Target, methylated-DNA--[protein]-cysteine S-methyltransferase from Lactobacillus acetotolerans: MGKEGCAKLSLRTFYPDSALIWNPQVLVPYIQELKEYFAGTRKNFTLPIEINKVCSPFQQQVLEKVAQIPYGKTVSYGKITAAINNPGAIRAVAHAVALNPVLFFIPCHRVILNNGKVGKYRLGTKVKARLINLEKSYSHDNS

Starting design, a 73-residue minibinder: MSEIARMLERMKERFDDPRLTEVLDLIAKAREYGLPELIEFYMLALEDIAEETDDEEMREAIEQLLREIEENQ

Co-folded model of the target and the binder:
Amino acid sequence: MGKEGCAKLSLRTFYPDSALIWNPQVLVPYIQELKEYFAGTRKNFTLPIEINKVCSPFQQQVLEKVAQIPYGKTVSYGKITAAINNPGAIRAVAHAVALNPVLFFIPCHRVILNNGKVGKYRLGTKVKARLINLEKSYSHDNS
Amino acid sequence: MSEIARMLERMKERFDDPRLTEVLDLIAKAREYGLPELIEFYMLALEDIAEETDDEEMREAIEQLLREIEENQ
């Protein structure tokens, strides 16, 4: 694994916030998994994602729980907060989710408001709703 | 440089809006890597920006970009 390609690749491809060099050959497997995901044939990403250099320990804890939400399911911010055993931290959890540095690969679109409404998303509510519906439509296929 | 690529660059220069700039850059990347399904999602993000902005010139430019993407997809 190491620091050389995988995490830098994911961050650099979709979130150009640094002057680090990308290598297109490292990007190819991640792009292929995204193509499969949006086509509905891939439900789980298998390639390594390393976020410890861009995320605080608290944010990493939150995003680890987010990563455990199954394809086609949603979980409330309240449930994520309870899962990290920090019941007073719901605003901090929502902030950590909003700052997810690797959309799609870490599925923050699966975290919804306690009242069941979709809520905010980095790319807007329409994108979030579309991702939730995409996963829901392919979850009933069971193929 | 394609027409869409030219439009993306001109819009980033014309409008000093960080949210719009992020989505335009994401569209450029999705085009570069051949991810048409992802472009469709970013078009929804553009629609959200167009609905929320009170800048009529920005709304019109977004609508023109959306039409151009649809015609070339």
């Amino acid at each position: 694994m190491g620091k050389e390609g995988c995490a830098k690749l994911s961050l650099r491809t979709f979130y150009p916030d640094s002057a680090l060099i990308w290598n297109p050959q490292v990007l190819v497997p991640y792009i292929q998994e995204l193509k499969e995901y949006f086509a509905g044939t891939r439900k789980n990403f298998t390639l390594p994602i390393e976020i410890n250099k861009v995320c605080s320990p608290f944010q990493q804890q939150v995003l680890e729980k987010v990563a455990q939400i199954p394809y086609g399911k949603t979980v409330s911010y309240g449930k994520i907060t309870a899962a990290i055993n920090n019941p007073g931290a719901i605003r901090a959890v929502a902030h950590a989710v909003a700052l997810n540095p690797v959309l799609f690969f870490i599925p923050c679109h699966r975290v919804i408001l306690n009242n069941g409404k979709v809520g905010k998303y980095r790319l807007g509510t329409k994108v979030k709703a579309r991702l939730i519906n995409l996963e829901k439509s392919y979850s009933h296929d069971n193929s | 440089m394609s027409e869409i690529a030219r439009m993306l660059e001109r819009m980033k220069e014309r409008f000093d809006d960080p949210r719009l700039t992020e989505v335009l850059d994401l569209i450029a990347k999705a085009r570069e890597y051949g991810l048409p399904e992802l472009i469709e999602f970013y078009m929804l993000a553009l629609e959200d920006i167009a609905e929320e902005t009170d800048d009529e010139e920005m709304r019109e430019a977004i609508e023109q970009l959306l039409r151009e993407i649809e015609e070339n997809q």

The site combines a hydrophobic patch, including the target's Ile31, Phe38, Leu123 and Val127, with its positively charged Arg122, Lys126 and Arg130. The binder covers it with its second and third helices and the loop between them. Every structure and binding outcome here is computed rather than measured. Each round edits the working design, the best binder so far, and contact partners belong to the target unless stated otherwise.

Binder Lys29, in the second helix, has no steady contact. In the third, Leu44 packs against Lys126 and Arg130, while Asp48 rests on Lys126 and hydrogen-bonds to the backbone there and at Thr125. Is combining Lys29→Tyr, Leu44→Tyr and Asp48→Gly an upgrade?

No, a predicted downgrade. Tyr29 hydrogen-bonds to Arg12 and Tyr44 to Arg130, but Gly48 only grazes Lys126. Losing the backbone bonds may outweigh the gains, though no single edit can be blamed.

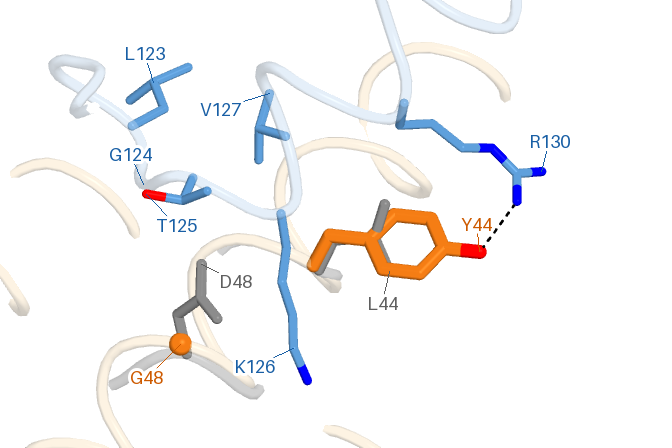
Leu44→Tyr and Asp48→Gly near target Thr125, Lys126 and Arg130, with old side chains gray, new ones orange and target residues blue. In every panel, a dashed line is a polar contact in that particular model; only those that persist from model to model count as bonds in the text.

Binder Leu26, in the second helix, lies against Phe14 and Leu123. With Leu26→Trp, does the design hold onto the target as well as before?

No, it is predicted to hold on less well. Trp26 keeps Phe14 but loses Leu123, perhaps because its broad, rigid ring cannot settle between them.

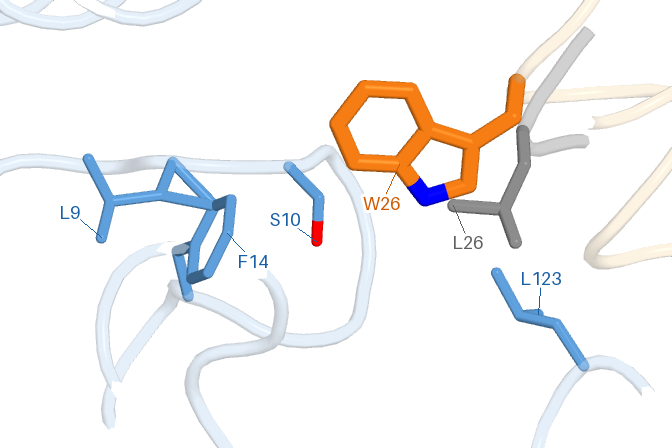
Leu26→Trp with target Phe14 and Leu123.

Further along that helix, binder Tyr33 packs against Ile31. Does Tyr33→Phe give the target a stronger partner?

No, an equivalent one in the prediction, so tyrosine stays. Phe33 meets Ile31 too, suggesting that the hydroxyl adds little at this stage.

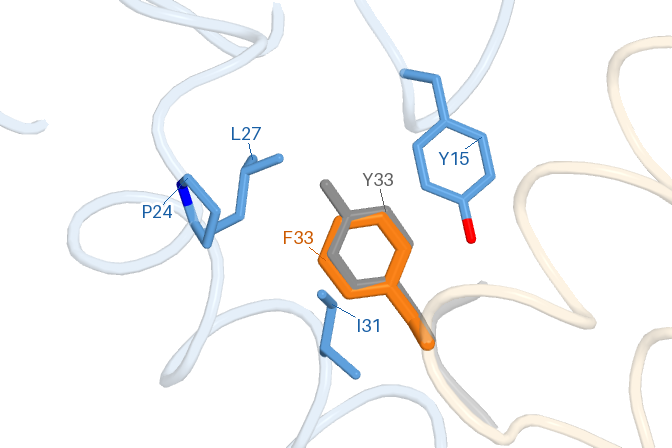
Tyr33→Phe with target Leu27 and Ile31.

Binder Leu44 leans on Lys126 and Arg130. Is it true that Leu44→Glu would leave binding unaffected?

No, predicted binding drops. Glu44 packs against Arg130 and forms a salt bridge with it, but leaves Lys126. That lysine also loses its salt bridge to binder Glu47 and its backbone bond to binder Asp48. Leucine may hold the lysine's hydrocarbon stem in place for these neighbours.

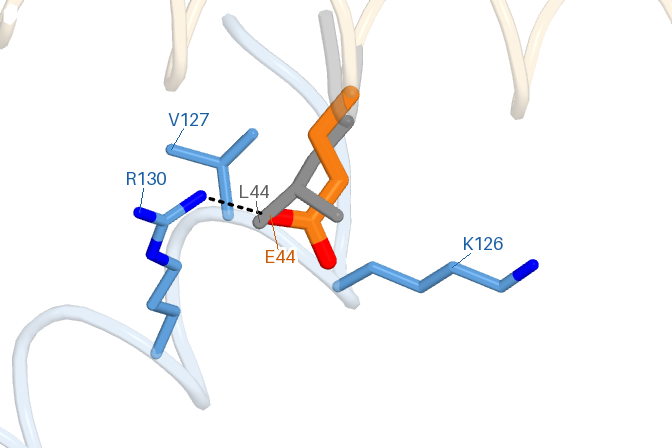
Leu44→Glu with target Lys126, Val127 and Arg130.

Binder Leu38, in the third helix, touches the target's Phe38 and Phe104. Does Leu38→Val help, hurt or make no difference?

It makes little predicted difference, and leucine stays. The shorter valine reaches the target's Phe38 but not Phe104, so the latter contact seems dispensable.

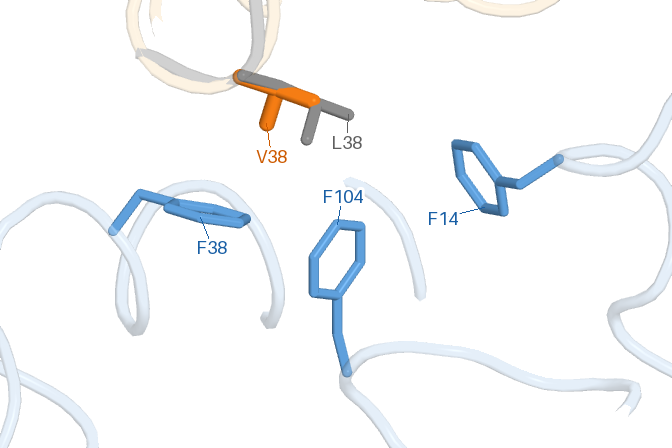
Binder Leu38→Val with target Phe14, Phe38 and Phe104.

Leu44→Phe puts an aromatic ring where the binder's leucine meets Lys126 and Arg130. Does this variant bind more tightly than the working design?

No, less tightly, by prediction. Phe44 packs only against Arg130, and binder Asp48 loses its backbone bonds to Thr125 and Lys126. Being hydrophobic is apparently not enough: shape seems to matter too.

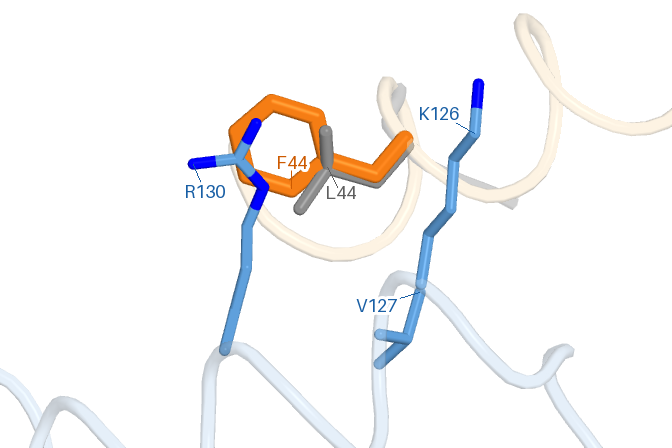
Leu44→Phe with target Lys126, Val127 and Arg130.

Binder Asp48 touches Lys126 and hydrogen-bonds to the backbone of Thr125 and Lys126. Is Asp48→Glu an upgrade?

Yes, a predicted upgrade, and it enters the working design. Glu48 keeps the backbone bonds and packs along Gly124, Thr125 and Lys126, although binder Ala45 loses Leu123. A target helix begins here, and exposed backbone NH groups at helix starts suit a carboxylate. The extra methylene probably lets it reach them while lying closer along the surface.

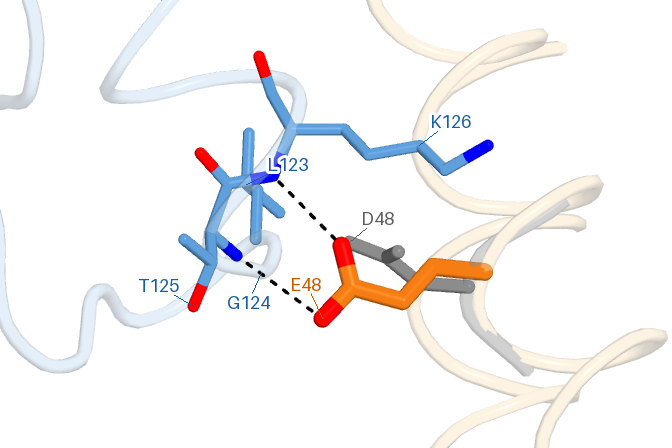
Asp48→Glu with target Gly124, Thr125 and Lys126.

Binder Leu26 now only brushes Phe14, Tyr15 and Leu123. Does the Leu26→Lys variant hold on as well as the working design?

No, its modelled hold is weaker. Lys26 packs against Leu123 but brings a positive charge near Arg122, and binder Glu48 loses its packing on Thr125. Repulsion from the arginine is a plausible cause.

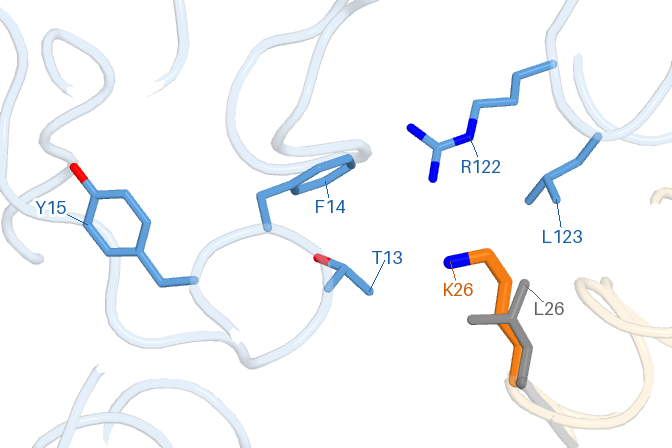
Leu26→Lys with target Phe14, Arg122 and Leu123.

Binder Phe41, in the third helix, sits against Phe38, Val127, Arg130 and Leu131. Does Phe41→Ile give the target a stronger partner?

Yes, a stronger one in the prediction, and the edit is kept. Ile41 retains these contacts except Leu131, and binder Ala45 regains Leu123. The smaller hydrophobic side chain may let the helix seat more snugly.

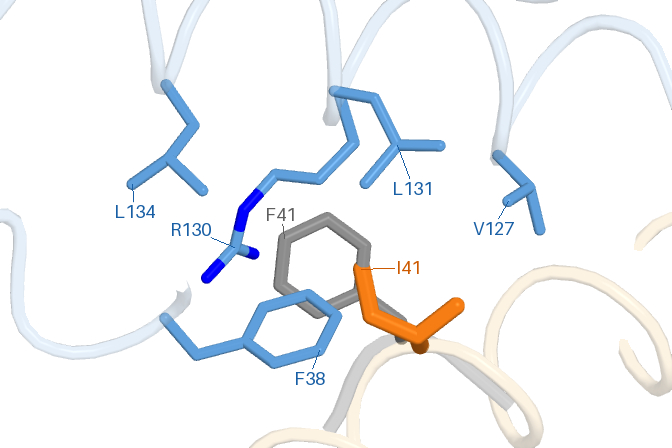
Phe41→Ile with target Phe38, Val127, Arg130 and Leu131.

In the binder's third helix, Glu37 touches the target's Phe38, Leu38 touches that ring and Phe104, and Glu48 bonds to the Thr125 and Lys126 backbone. Would Glu37→Thr, Leu38→Val and Glu48→Asn together leave binding unaffected?

No, predicted binding falls sharply, and the binder cannot be placed reliably. Val38 alone was tolerated earlier, so suspicion falls on the other edits, especially trading the carboxylate at 48 for a shorter, neutral amide. This round cannot separate them.

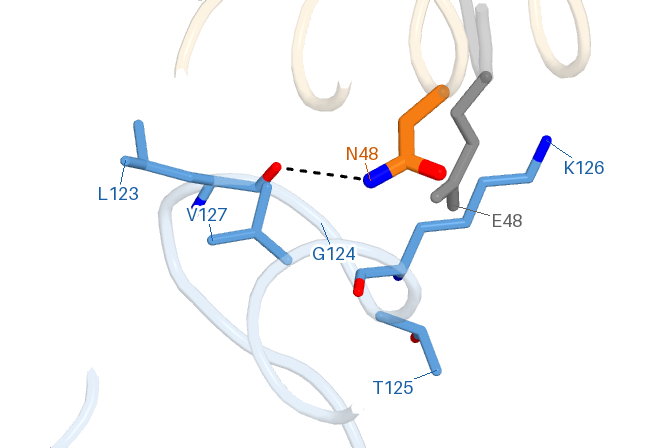
Glu48→Asn with target Gly124, Thr125 and Lys126.

Binder Tyr33 now touches Leu27 and Ile31, the loop residue Leu35 meets the target's Ile31 and Lys35, and Glu48 grips the Thr125 and Lys126 backbone. How do Tyr33→Phe, Leu35→Gln and Glu48→Val rate together: helpful, harmful or neutral?

Very harmful, by prediction, with no trustworthy bound arrangement. Phe33 alone was neutral earlier. Gln35 brings polarity to a hydrophobic contact and Val48 has no side-chain hydrogen-bonding group, so either or both could be responsible.

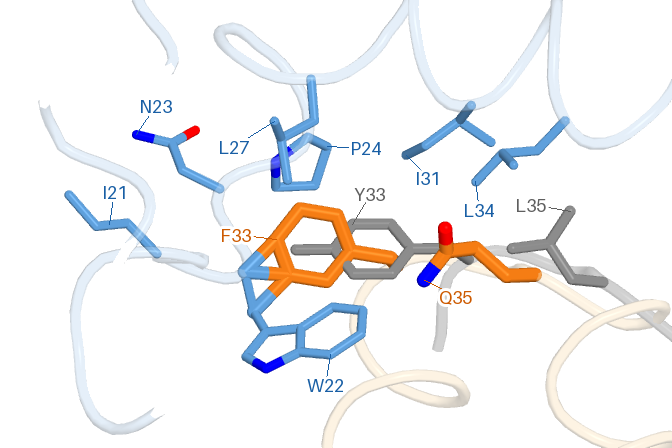
Tyr33→Phe and Leu35→Gln with target Leu27, Ile31 and Leu34.

Met1, at the binder's N-terminus, makes no lasting contact with the target. Does the Met1→Pro variant bind more tightly?

No, about as tightly in the model, and methionine remains. Proline makes no lasting contact either, as expected away from the interface.

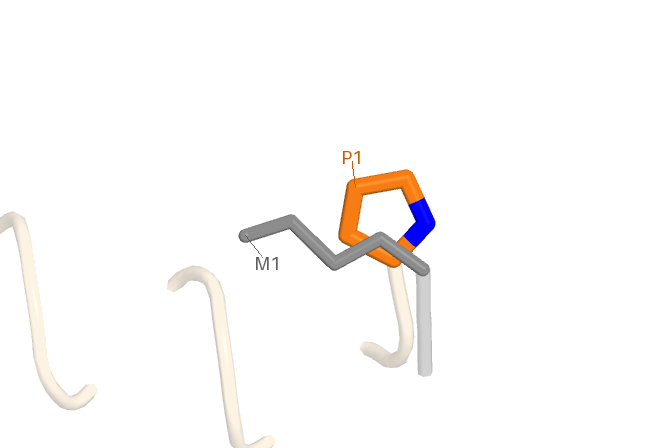
Met1→Pro, with no target residue near enough to be drawn.

Leu44→Asp places a short acid where the binder's leucine packs against Lys126 and Arg130. Is it an upgrade?

No, a computed downgrade. Asp44 forms a salt bridge with Arg130 but gives up leucine's packing. Like tyrosine, glutamate and phenylalanine here, it engages the arginine and lets go of Lys126, which suggests that spanning both is what counts.

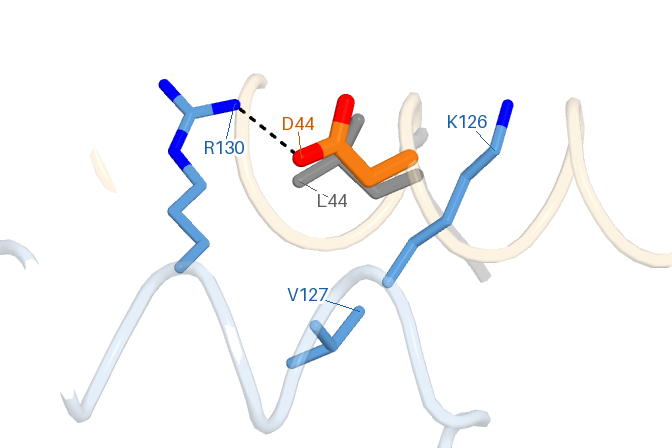
Leu44→Asp with target Lys126, Val127 and Arg130.

Binder Glu37 rests against the target's Phe38. After the charge reversal Glu37→Lys, does the design hold on as well as before?

Yes, just as well by prediction, and the working design is unchanged. Lys37 meets the same ring, although binder Tyr33 loses Leu27 and binder Ala45 loses Leu123. The contact probably uses the hydrocarbon stem that both residues offer.

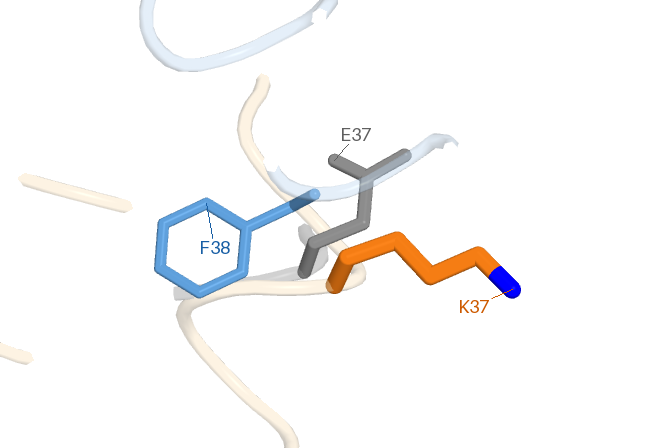
Glu37→Lys with target Phe38.

Binder Glu48 lies along Gly124, Thr125 and Lys126, bonding to the backbone of the latter pair. Does Glu48→Ile make a stronger partner for the target?

No, a far weaker one is predicted, with no dependable placement. This time the loss traces to position 48 alone. Isoleucine cannot accept hydrogen bonds, so it would presumably leave those backbone groups without a partner.

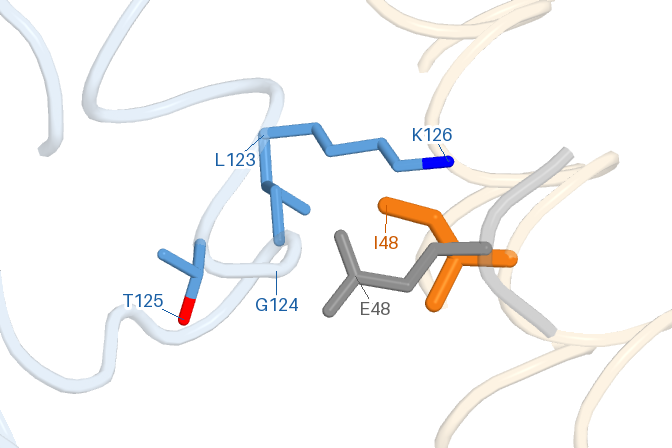
Glu48→Ile with target Gly124, Thr125 and Lys126.

Binder Val23, in the second helix, just grazes Leu123. Is it true that Val23→Ala would leave binding unaffected?

No, modelled binding drops. Ala23 has no steady target contact. So light a touch hardly explains the loss, and valine may also support the binder's own packing.

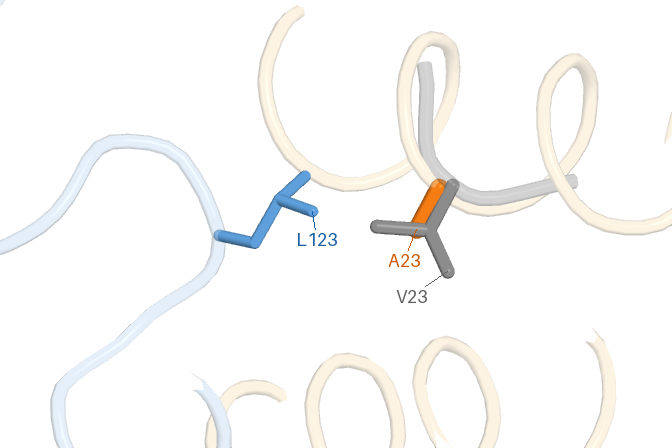
Val23→Ala with target Leu123.

Binder Lys29 still has no regular partner on the target. Is Lys29→Arg helpful, harmful or neutral?

Neutral, by prediction, and it is not kept. Arg29 only skims Pro16, while binder Tyr33 loses Leu27. Swapping one long positive side chain for another seems to offer this surface little.

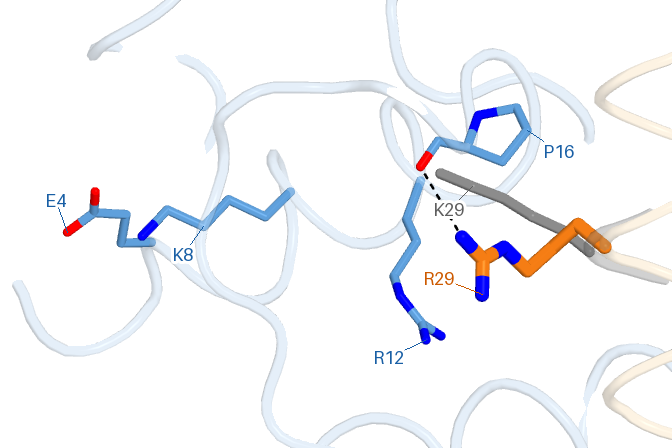
Lys29→Arg with target Lys8, Arg12 and Pro16.

Glu48→Thr puts a small hydroxyl-bearing residue where the binder's glutamate packs along Gly124 to Lys126 and bonds to the backbone. Does this variant bind more tightly?

No, far less tightly in the prediction. Thr48 barely reaches Gly124 and Lys126, and the backbone bonds vanish. Polarity alone seems insufficient without a carboxylate's charge and reach.

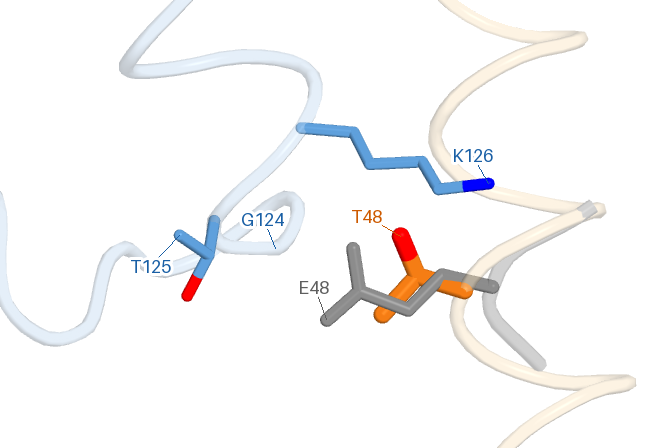
Glu48→Thr with target Gly124, Thr125 and Lys126.

On the binder, Lys29 lacks a steady partner, Leu35 packs against the target's Ile31 and Lys35, and Glu37 touches Phe38. Is combining Lys29→Glu, Leu35→Met and Glu37→Lys an upgrade?

Yes, a predicted upgrade, and all are kept. Glu29 packs against Ser10 and hydrogen-bonds to it, Met35 lies on the target's Leu34 and Lys35, and Lys37 touches Phe38 and Ala39. Binder Glu40 loses its salt bridge with Arg130. Lys37 alone was neutral, so the new hydrogen bond or methionine's flexible fit may explain the gain, but neither is tested separately.

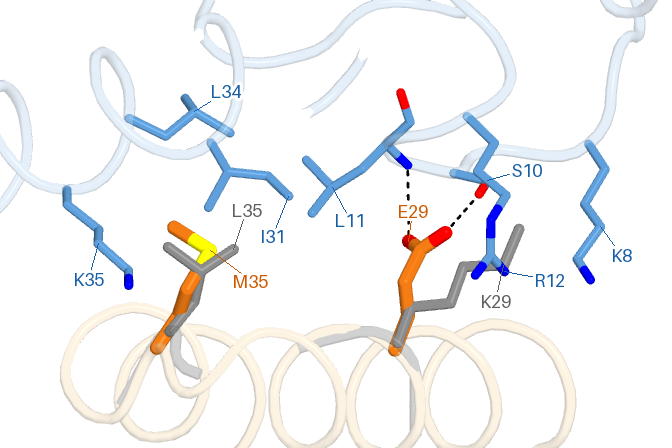
Leu35→Met and Lys29→Glu with target Ser10, Arg12, Leu34 and Lys35.

That working design is the best overall, carrying Lys29→Glu, Leu35→Met, Glu37→Lys, Phe41→Ile and Asp48→Glu. It has a confidently modelled interface and is predicted to bind far better than the start.

Final design: MSEIARMLERMKERFDDPRLTEVLDLIAEAREYGMPKLIEIYMLALEEIAEETDDEEMREAIEQLLREIEENQ

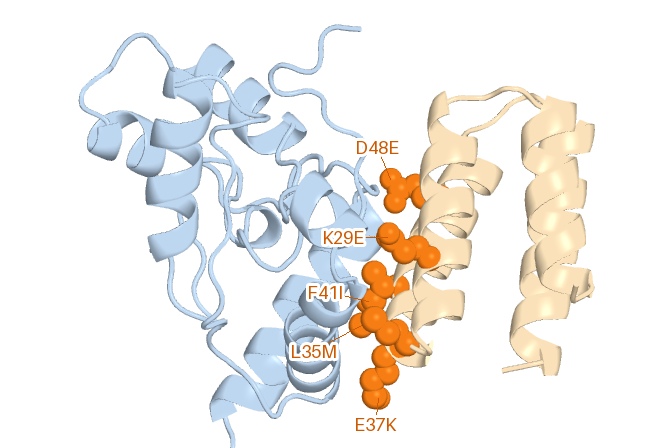
The final complex, with the target pale blue, the binder pale orange and side chains that differ from the start as orange spheres.

For this target, the predictions favor above all a carboxylate at binder position 48, glutamate more than aspartate, facing the backbone of Thr125 and Lys126. They favor moderately sized hydrophobic residues on the binder: Ile41 against Phe38 and Val127, Leu44 across Lys126 and Arg130, and Leu26 and Val23 near Leu123. Binder positions 33, 37 and 38 tolerate the single swaps tried, while Glu29 and Met35 are supported only in combination.

In the final model, binder acids also meet the target's positive charges: Glu22 with Arg122, Glu32 with Arg12, and Glu47 and Glu51 with Lys126, though none is tested by an edit. The predictions argue against losing the carboxylate at binder position 48, placing an aromatic ring or an acid at 44, putting tryptophan or lysine at 26, and trimming 23 to alanine.